# A nanobody against a xylose isomerase-like TIM barrel protein

The target is a xylose isomerase-like TIM barrel domain-containing protein from Oscillospiraceae.

Target sequence: MDFGHLYARSLGELEGTAACASMLDRIREVLGEVRAGVFHSHFSKIQFTPNGGEKMHLTFAQDDFGPDPAPLMAEVARRGWSPTFICESAGTQAEDALTMKRLYQAACG

Starting nanobody: QVQLQESGGGLVQAGGSLRLSCAVSGITFSKLHLYWYRQAPGKQRELVAIILRGGPTVYADSAKGRFTISRDNTKNTVYLQMDNLKPEDTAVYYCNAKRGLRNYWGQGTQVTVSS

Folding the sequences together gives this model.
Amino acid sequence: MDFGHLYARSLGELEGTAACASMLDRIREVLGEVRAGVFHSHFSKIQFTPNGGEKMHLTFAQDDFGPDPAPLMAEVARRGWSPTFICESAGTQAEDALTMKRLYQAACG
Amino acid sequence: QVQLQESGGGLVQAGGSLRLSCAVSGITFSKLHLYWYRQAPGKQRELVAIILRGGPTVYADSAKGRFTISRDNTKNTVYLQMDNLKPEDTAVYYCNAKRGLRNYWGQGTQVTVSS
Repeated sequence: MDFGHLYARSLGELEGTAACASMLDRIREVLGEVRAGVFHSHFSKIQFTPNGGEKMHLTFAQDDFGPDPAPLMAEVARRGWSPTFICESAGTQAEDALTMKRLYQAACG
Repeated sequence: QVQLQESGGGLVQAGGSLRLSCAVSGITFSKLHLYWYRQAPGKQRELVAIILRGGPTVYADSAKGRFTISRDNTKNTVYLQMDNLKPEDTAVYYCNAKRGLRNYWGQGTQVTVSS
């Protein structure tokens, strides 16, 4: 699963709370509850082409394109899931991975 | 109830210009991604232009350099400025707004470009 590429392929549609909930429901449907709780995925913000292709990976500091990580982190936290994300931000992978962890922890409470 | 109302279509000669507008009501406009699509008779509907809620734009190759999408969040309106129009641009133009899984369409406005 690559949430950045799903966002790009959908021309920006697949982001935000409802889209994240739907994508996580699909993961649960495919993997079953136990495996869904620890799913492995990739995440980055992506500037996309008119055909839904990747033009470039962005950093979380860039707000021109999405997806925003916060709705996804909130939704996994709400479900009590502990997934693994590989953050693929251009040049800021470690910093942006830490941001995702902090968003998850804040949503847990 | 969300409403998208296009306007500004019409008949124009090749080389001319038109500005399409799409007024949006019933939803927070500033959080929408906004799209223009078009469909010519007997053809599939195709993307023309996108403006994301933050302002970035994406253009189909057929529109690049001739068309400009813009938005005015104070008027809840998205625009398509179409310059140097060609007969191939003749189509019904549709406004489309997306927020997450919510997807809203206007009724369309006819653009006809005569040679």

One side of the target's site is a loop from Leu11 to Glu15, with the helical Ala18 and Ala19 nearby. The other is a hydrophobic patch of Phe48, Pro50 and Phe65, bordered by Asp64. Numbering is sequential along each chain and follows no antibody scheme.

Every structure here is predicted, and every binding outcome is computed from those structures rather than measured. Each candidate carries mutations made in the incumbent, the best nanobody so far.

## The CDRs across the site

Candidate 1 has isoleucine in place of Val58, which rests on target Phe48, Pro50 and Phe65, and serine in place of Leu101, which lies against target Ala18 and Ala19. Do these mutations make the binder stickier?

Result: No, it is predicted to be far less sticky. No reliable bound arrangement emerges, so contacts cannot explain the loss, and neither mutation can be singled out.

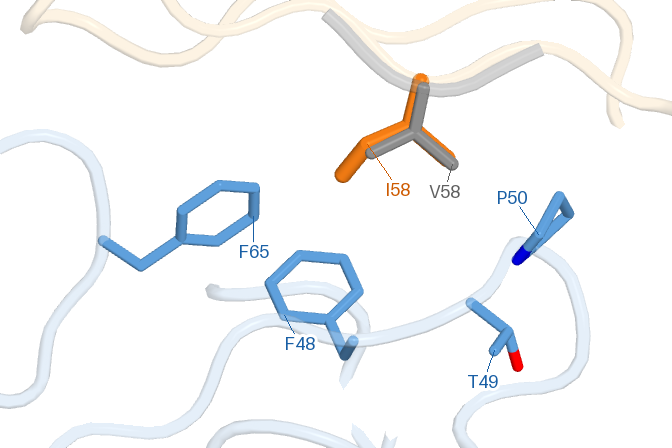
Isoleucine (orange) in place of Val58 (gray), with target Phe48, Thr49, Pro50 and Phe65 (blue). Only one of the repeated predictions is pictured each time, with dashes for its possible hydrogen bonds; the discussion ignores those that don't recur across predictions.

Candidate 2 has phenylalanine in place of Lys98, which lies along target Glu13 and forms a salt bridge with it. Would this strengthen the grip?

Result: No, the modelled grip weakens greatly. The binder cannot be placed with confidence, plausibly because a neutral ring offers the glutamate no countercharge.

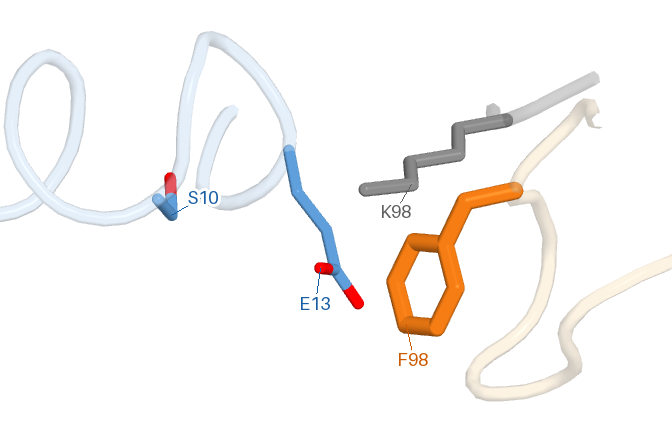
Phenylalanine in place of Lys98, overlaid on the incumbent's pose, with target Ser10 and Glu13.

Candidate 3 has leucine in place of His33, isoleucine in place of Tyr59 and arginine in place of Gly100. His33 sits against target Gly12, hydrogen bonding to its backbone and to Glu15. Tyr59 only grazes target Pro50, as Gly100 does target Glu13 and Glu15. What is the expected effect on binding?

Result: Binding is expected to improve, and this becomes the incumbent. Leu33 brushes target Gly12 and Glu13, Ile59 grazes target Pro50, and Arg100 just reaches target Ala18. Binder Leu52 loses its packing against target Phe48. These contacts do not explain the gain.

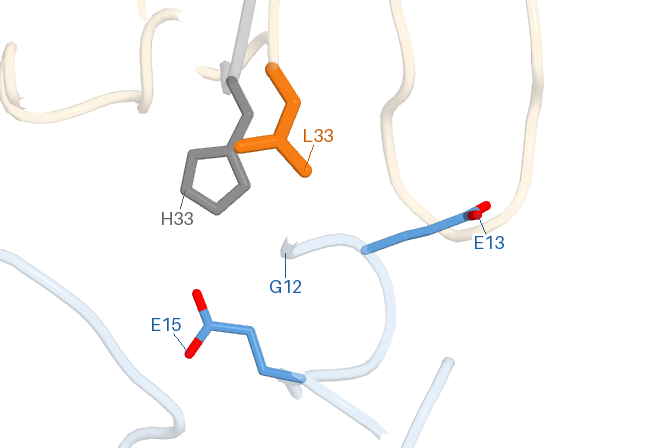
Leucine in place of His33, with target Gly12, Glu13 and Glu15.

## Around the hydrophobic patch

Candidate 4 has glycine in place of Pro56, which leans on target Asp64 and Phe65. Does it help or hurt?

Result: It helps predicted binding and is carried forward. Gly56 makes a backbone-to-backbone hydrogen bond with target Asp64, and binder Leu52 regains target Phe48. Glycine's flexibility and backbone NH, both lacking in proline, probably allow this approach.

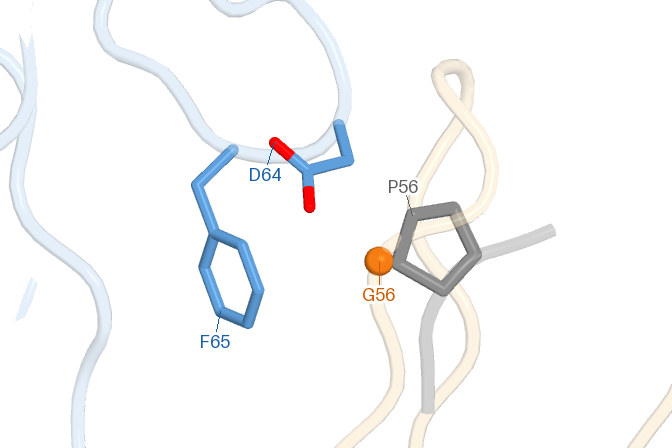
Glycine in place of Pro56, with target Asp64 and Phe65.

Candidate 5 has leucine in place of Tyr35, which hydrogen bonds to the backbone of target Leu11, and isoleucine in place of Val58, which covers the hydrophobic patch. Is the binder stickier for it?

Result: No, it is predicted to be less sticky. Ile58 keeps valine's partners, while Leu35 finds no lasting contact. Binder Ile50 loses target Phe48, although binder Leu33 now rests on target Gly12 and binder Arg53 bonds to that glycine's backbone. The missing tyrosine hydroxyl may matter, but neither mutation is tested alone.

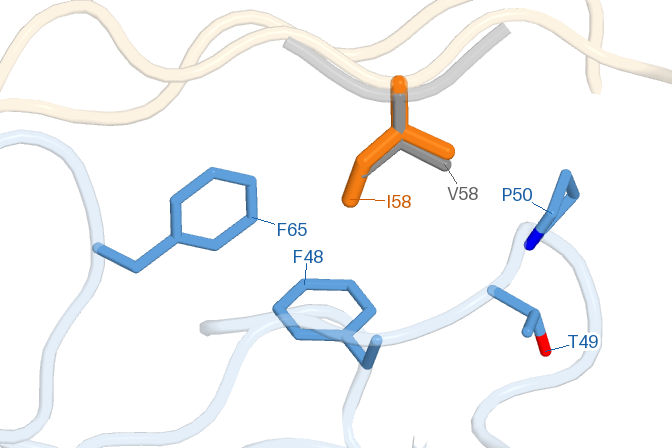
Isoleucine in place of Val58, with target Phe48, Thr49, Pro50 and Phe65.

## The glutamate loop and neighboring helix

Candidate 6 has tyrosine in place of Leu33, which in the incumbent lies against target Glu13. Would this tighten the grip?

Result: No, the computed grip weakens. Tyr33 contacts target Gly12, Glu13 and Glu15 and hydrogen bonds to Glu15. The added contacts leave the loss unexplained, though the large ring may fit this loop awkwardly.

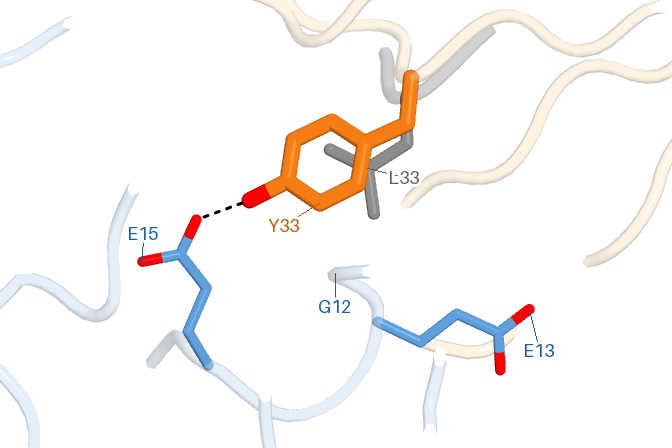
Tyrosine in place of Leu33, with target Gly12, Glu13 and Glu15.

Candidate 7 has tyrosine in place of Ile59, which skims target Pro50, and tyrosine in place of Leu101, which nestles against target Glu13, Ala18 and Ala19. What effect should be expected?

Result: Binding is expected to diminish. Tyr59 still only skims the proline, Tyr101 settles on target Leu14 and Ala19, and binder Lys98 loses its packing against target Glu13. Either mutation could be responsible.

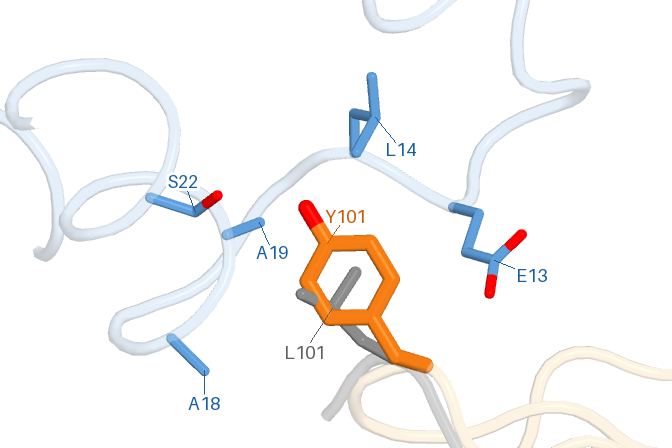
Tyrosine in place of Leu101, with target Glu13, Leu14, Ala18, Ala19 and Ser22.

Candidate 8 has only tyrosine in place of Leu101, the residue lying against target Glu13, Ala18 and Ala19. Does it help or hurt?

Result: It hurts predicted binding. Tyr101 touches target Ala18 and hydrogen bonds to its backbone, while binder Lys64 comes near the like-charged target Lys55. Tyrosine here is enough to cause a loss, perhaps because leucine fits the small alanines better.

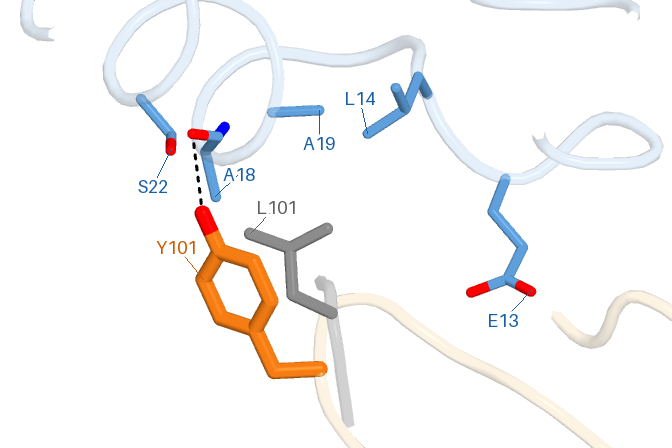
Tyrosine in place of Leu101, with target Glu13, Leu14, Ala18, Ala19 and Ser22.

## The acidic residues on both sides

Candidate 9 has tyrosine in place of Gly56, whose backbone bonds to that of target Asp64. Does this make the binder stickier?

Result: No, it is predicted to be far less sticky. Tyr56 lies against target Asp64 and hydrogen bonds to it, but the backbone pairing is gone. A bulky side chain probably keeps the main chains apart.

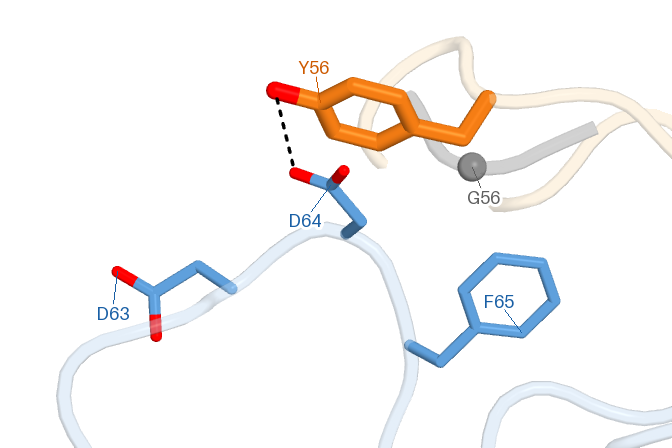
Tyrosine in place of Gly56, with target Asp63, Asp64 and Phe65.

Candidate 10 has histidine in place of Leu33 and arginine in place of Lys98. Both old residues rest on target Glu13, and the lysine also forms a salt bridge with it. Would the pair strengthen the grip?

Result: Yes, the modelled grip strengthens, and this becomes the incumbent. His33 again sits against target Gly12, hydrogen bonding to its backbone and to Glu15, while Arg98 keeps the salt bridge. Both seem suited to an acidic loop with accessible backbone, but their contributions cannot be separated.

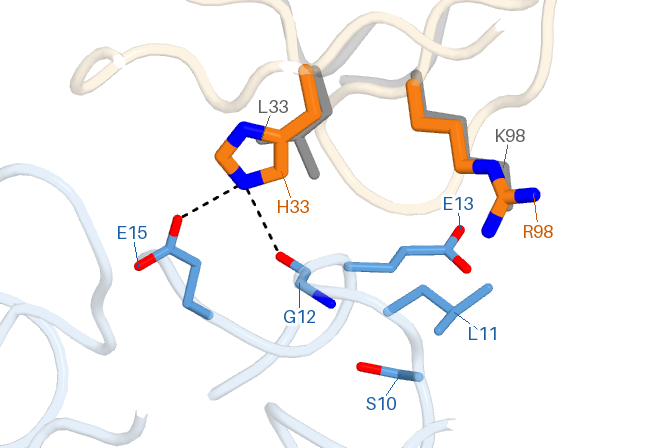
Histidine in place of Leu33 and arginine in place of Lys98, with target Ser10, Leu11, Gly12, Glu13 and Glu15.

Candidate 11 has proline in place of Gly56, the backbone partner of target Asp64. What is the expected effect?

Result: Binding is expected to diminish greatly. Pro56 leans on target Asp64 and Phe65 as it did originally. That packing apparently cannot make up for the lost backbone hydrogen bond.

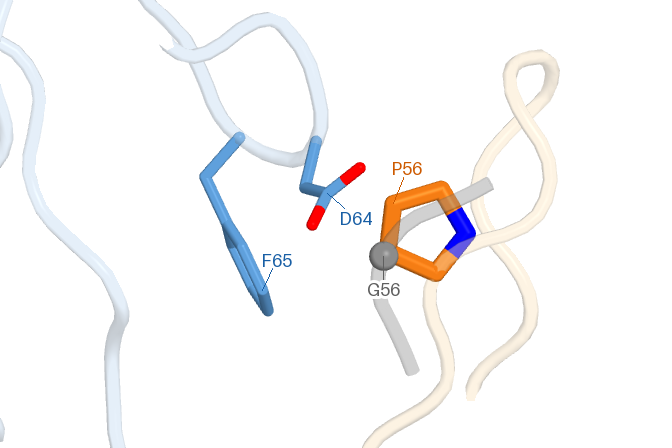
Proline in place of Gly56, with target Asp64 and Phe65.

Candidate 12 has arginine in place of Gly56, again at the backbone contact with target Asp64. Does it help or hurt?

Result: It hurts predicted binding severely, leaving no trustworthy pose to inspect. Taken with tyrosine and proline, this suggests that glycine's size and flexibility matter more here than a charge opposite to the aspartate's.

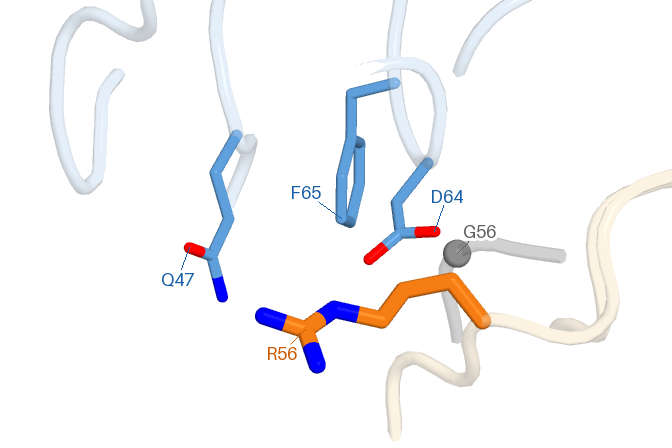
Arginine in place of Gly56, with target Gln47, Asp64 and Phe65.

## The nonpolar contacts and their rim

Candidate 13 has glycine in place of Leu101, which now rests on target Ala19. Is the binder any stickier?

Result: No, it is predicted to be less sticky. Gly101 makes only glancing contact with target Glu13, so the loss probably reflects missing nonpolar contact with the helix.

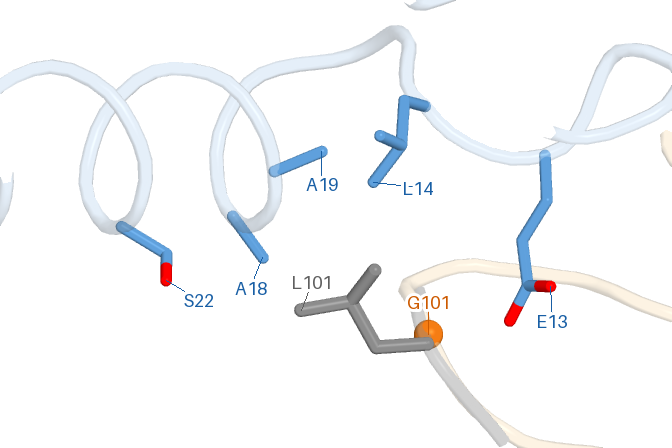
Glycine in place of Leu101, with target Glu13, Leu14, Ala18, Ala19 and Ser22.

Candidate 14 has leucine in place of Ile50, which contacts target Leu11 and Phe48. Would this firm up the grip?

Result: No, computed binding stays roughly where it was, and the incumbent stands. Leu50 keeps target Phe48 but loses Leu11, while binder Val58 gains target Thr49. The two similarly sized hydrophobic residues seem to serve about equally well.

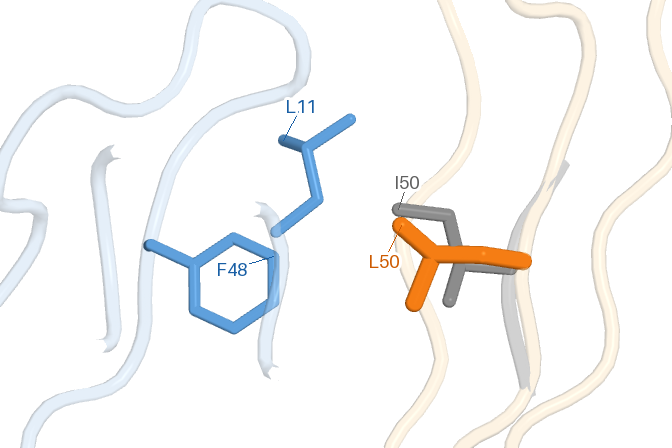
Leucine in place of Ile50, with target Leu11 and Phe48.

Candidate 15 has asparagine in place of Leu52, which lies against target Phe48 and Phe65. How is binding expected to respond?

Result: It is expected to diminish greatly. Asn52 hydrogen bonds to the backbone of target Asp64 but leaves both rings, and binder His33 loses its packing against target Gly12. A polar amide is probably a poor cover for this aromatic surface.

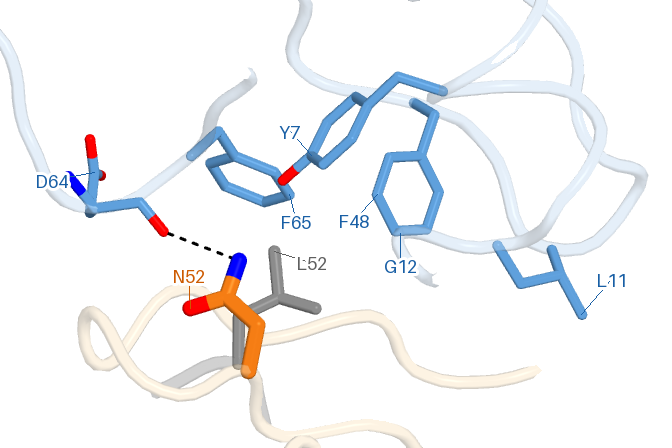
Asparagine in place of Leu52, with target Tyr7, Leu11, Gly12, Phe48, Asp64 and Phe65.

Candidate 16 has leucine in place of Gly55, which hardly reaches target Asp64. Does it help or hurt?

Result: Neither, by prediction, so the incumbent stays. Leu55 also just grazes the aspartate, suggesting that its side chain lies outside the interface.

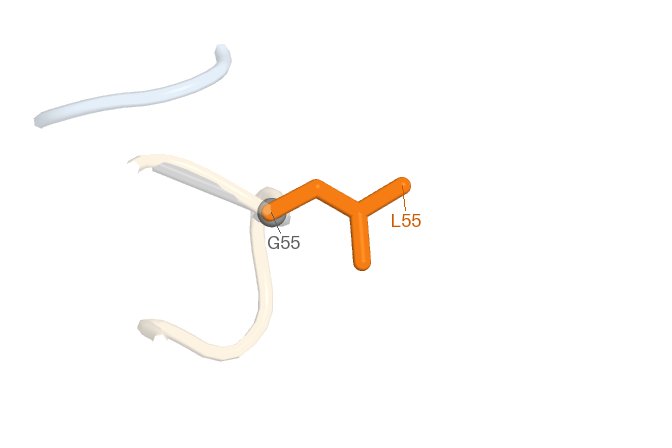
Leucine in place of Gly55, with no target residue near enough to draw.

## The whole interface

The best design is candidate 10, predicted to bind far better than the starting nanobody. It carries glycine in place of Pro56, isoleucine in place of Tyr59, arginine in place of Lys98 and arginine in place of Gly100.

Final sequence: QVQLQESGGGLVQAGGSLRLSCAVSGITFSKLHLYWYRQAPGKQRELVAIILRGGGTVIADSAKGRFTISRDNTKNTVYLQMDNLKPEDTAVYYCNARRRLRNYWGQGTQVTVSS

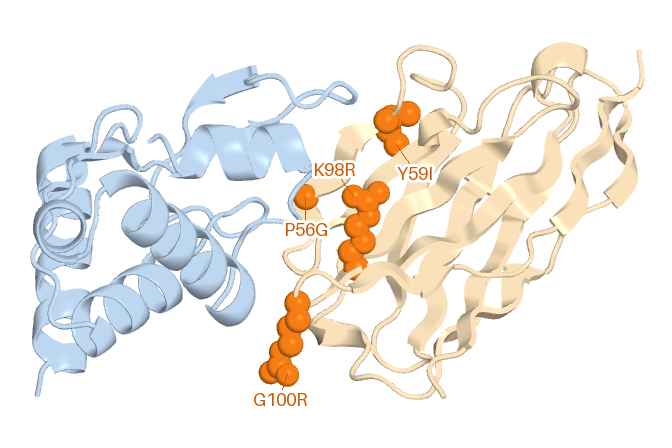
The final complex, with the target pale blue, the binder pale orange and side chains that differ from the start as orange spheres.

At the glutamate loop, the predictions favor polar and positive partners. Binder His33 bonds to target Gly12 and Glu15, and binder Tyr35 to the backbone of target Leu11. Binder Arg53 and Arg98 form salt bridges with target Glu15 and Glu13, respectively.

Over the hydrophobic patch, they favor aliphatic binder side chains: Leu47, isoleucine or leucine at 50, Leu52 and Val58. They also favor Gly56 for backbone pairing with target Asp64, and Leu101 against the target's helix. Binder Ile59 and Arg100 have no separately established benefit.

The predictions argue against replacing the binder's Gly56, making position 52 polar, trading the positive charge at 98 for an aromatic ring, placing tyrosine at 33 or 101, or shrinking 101 to glycine. In these models, a new side-chain hydrogen bond does not repay the loss of close hydrophobic packing or backbone pairing.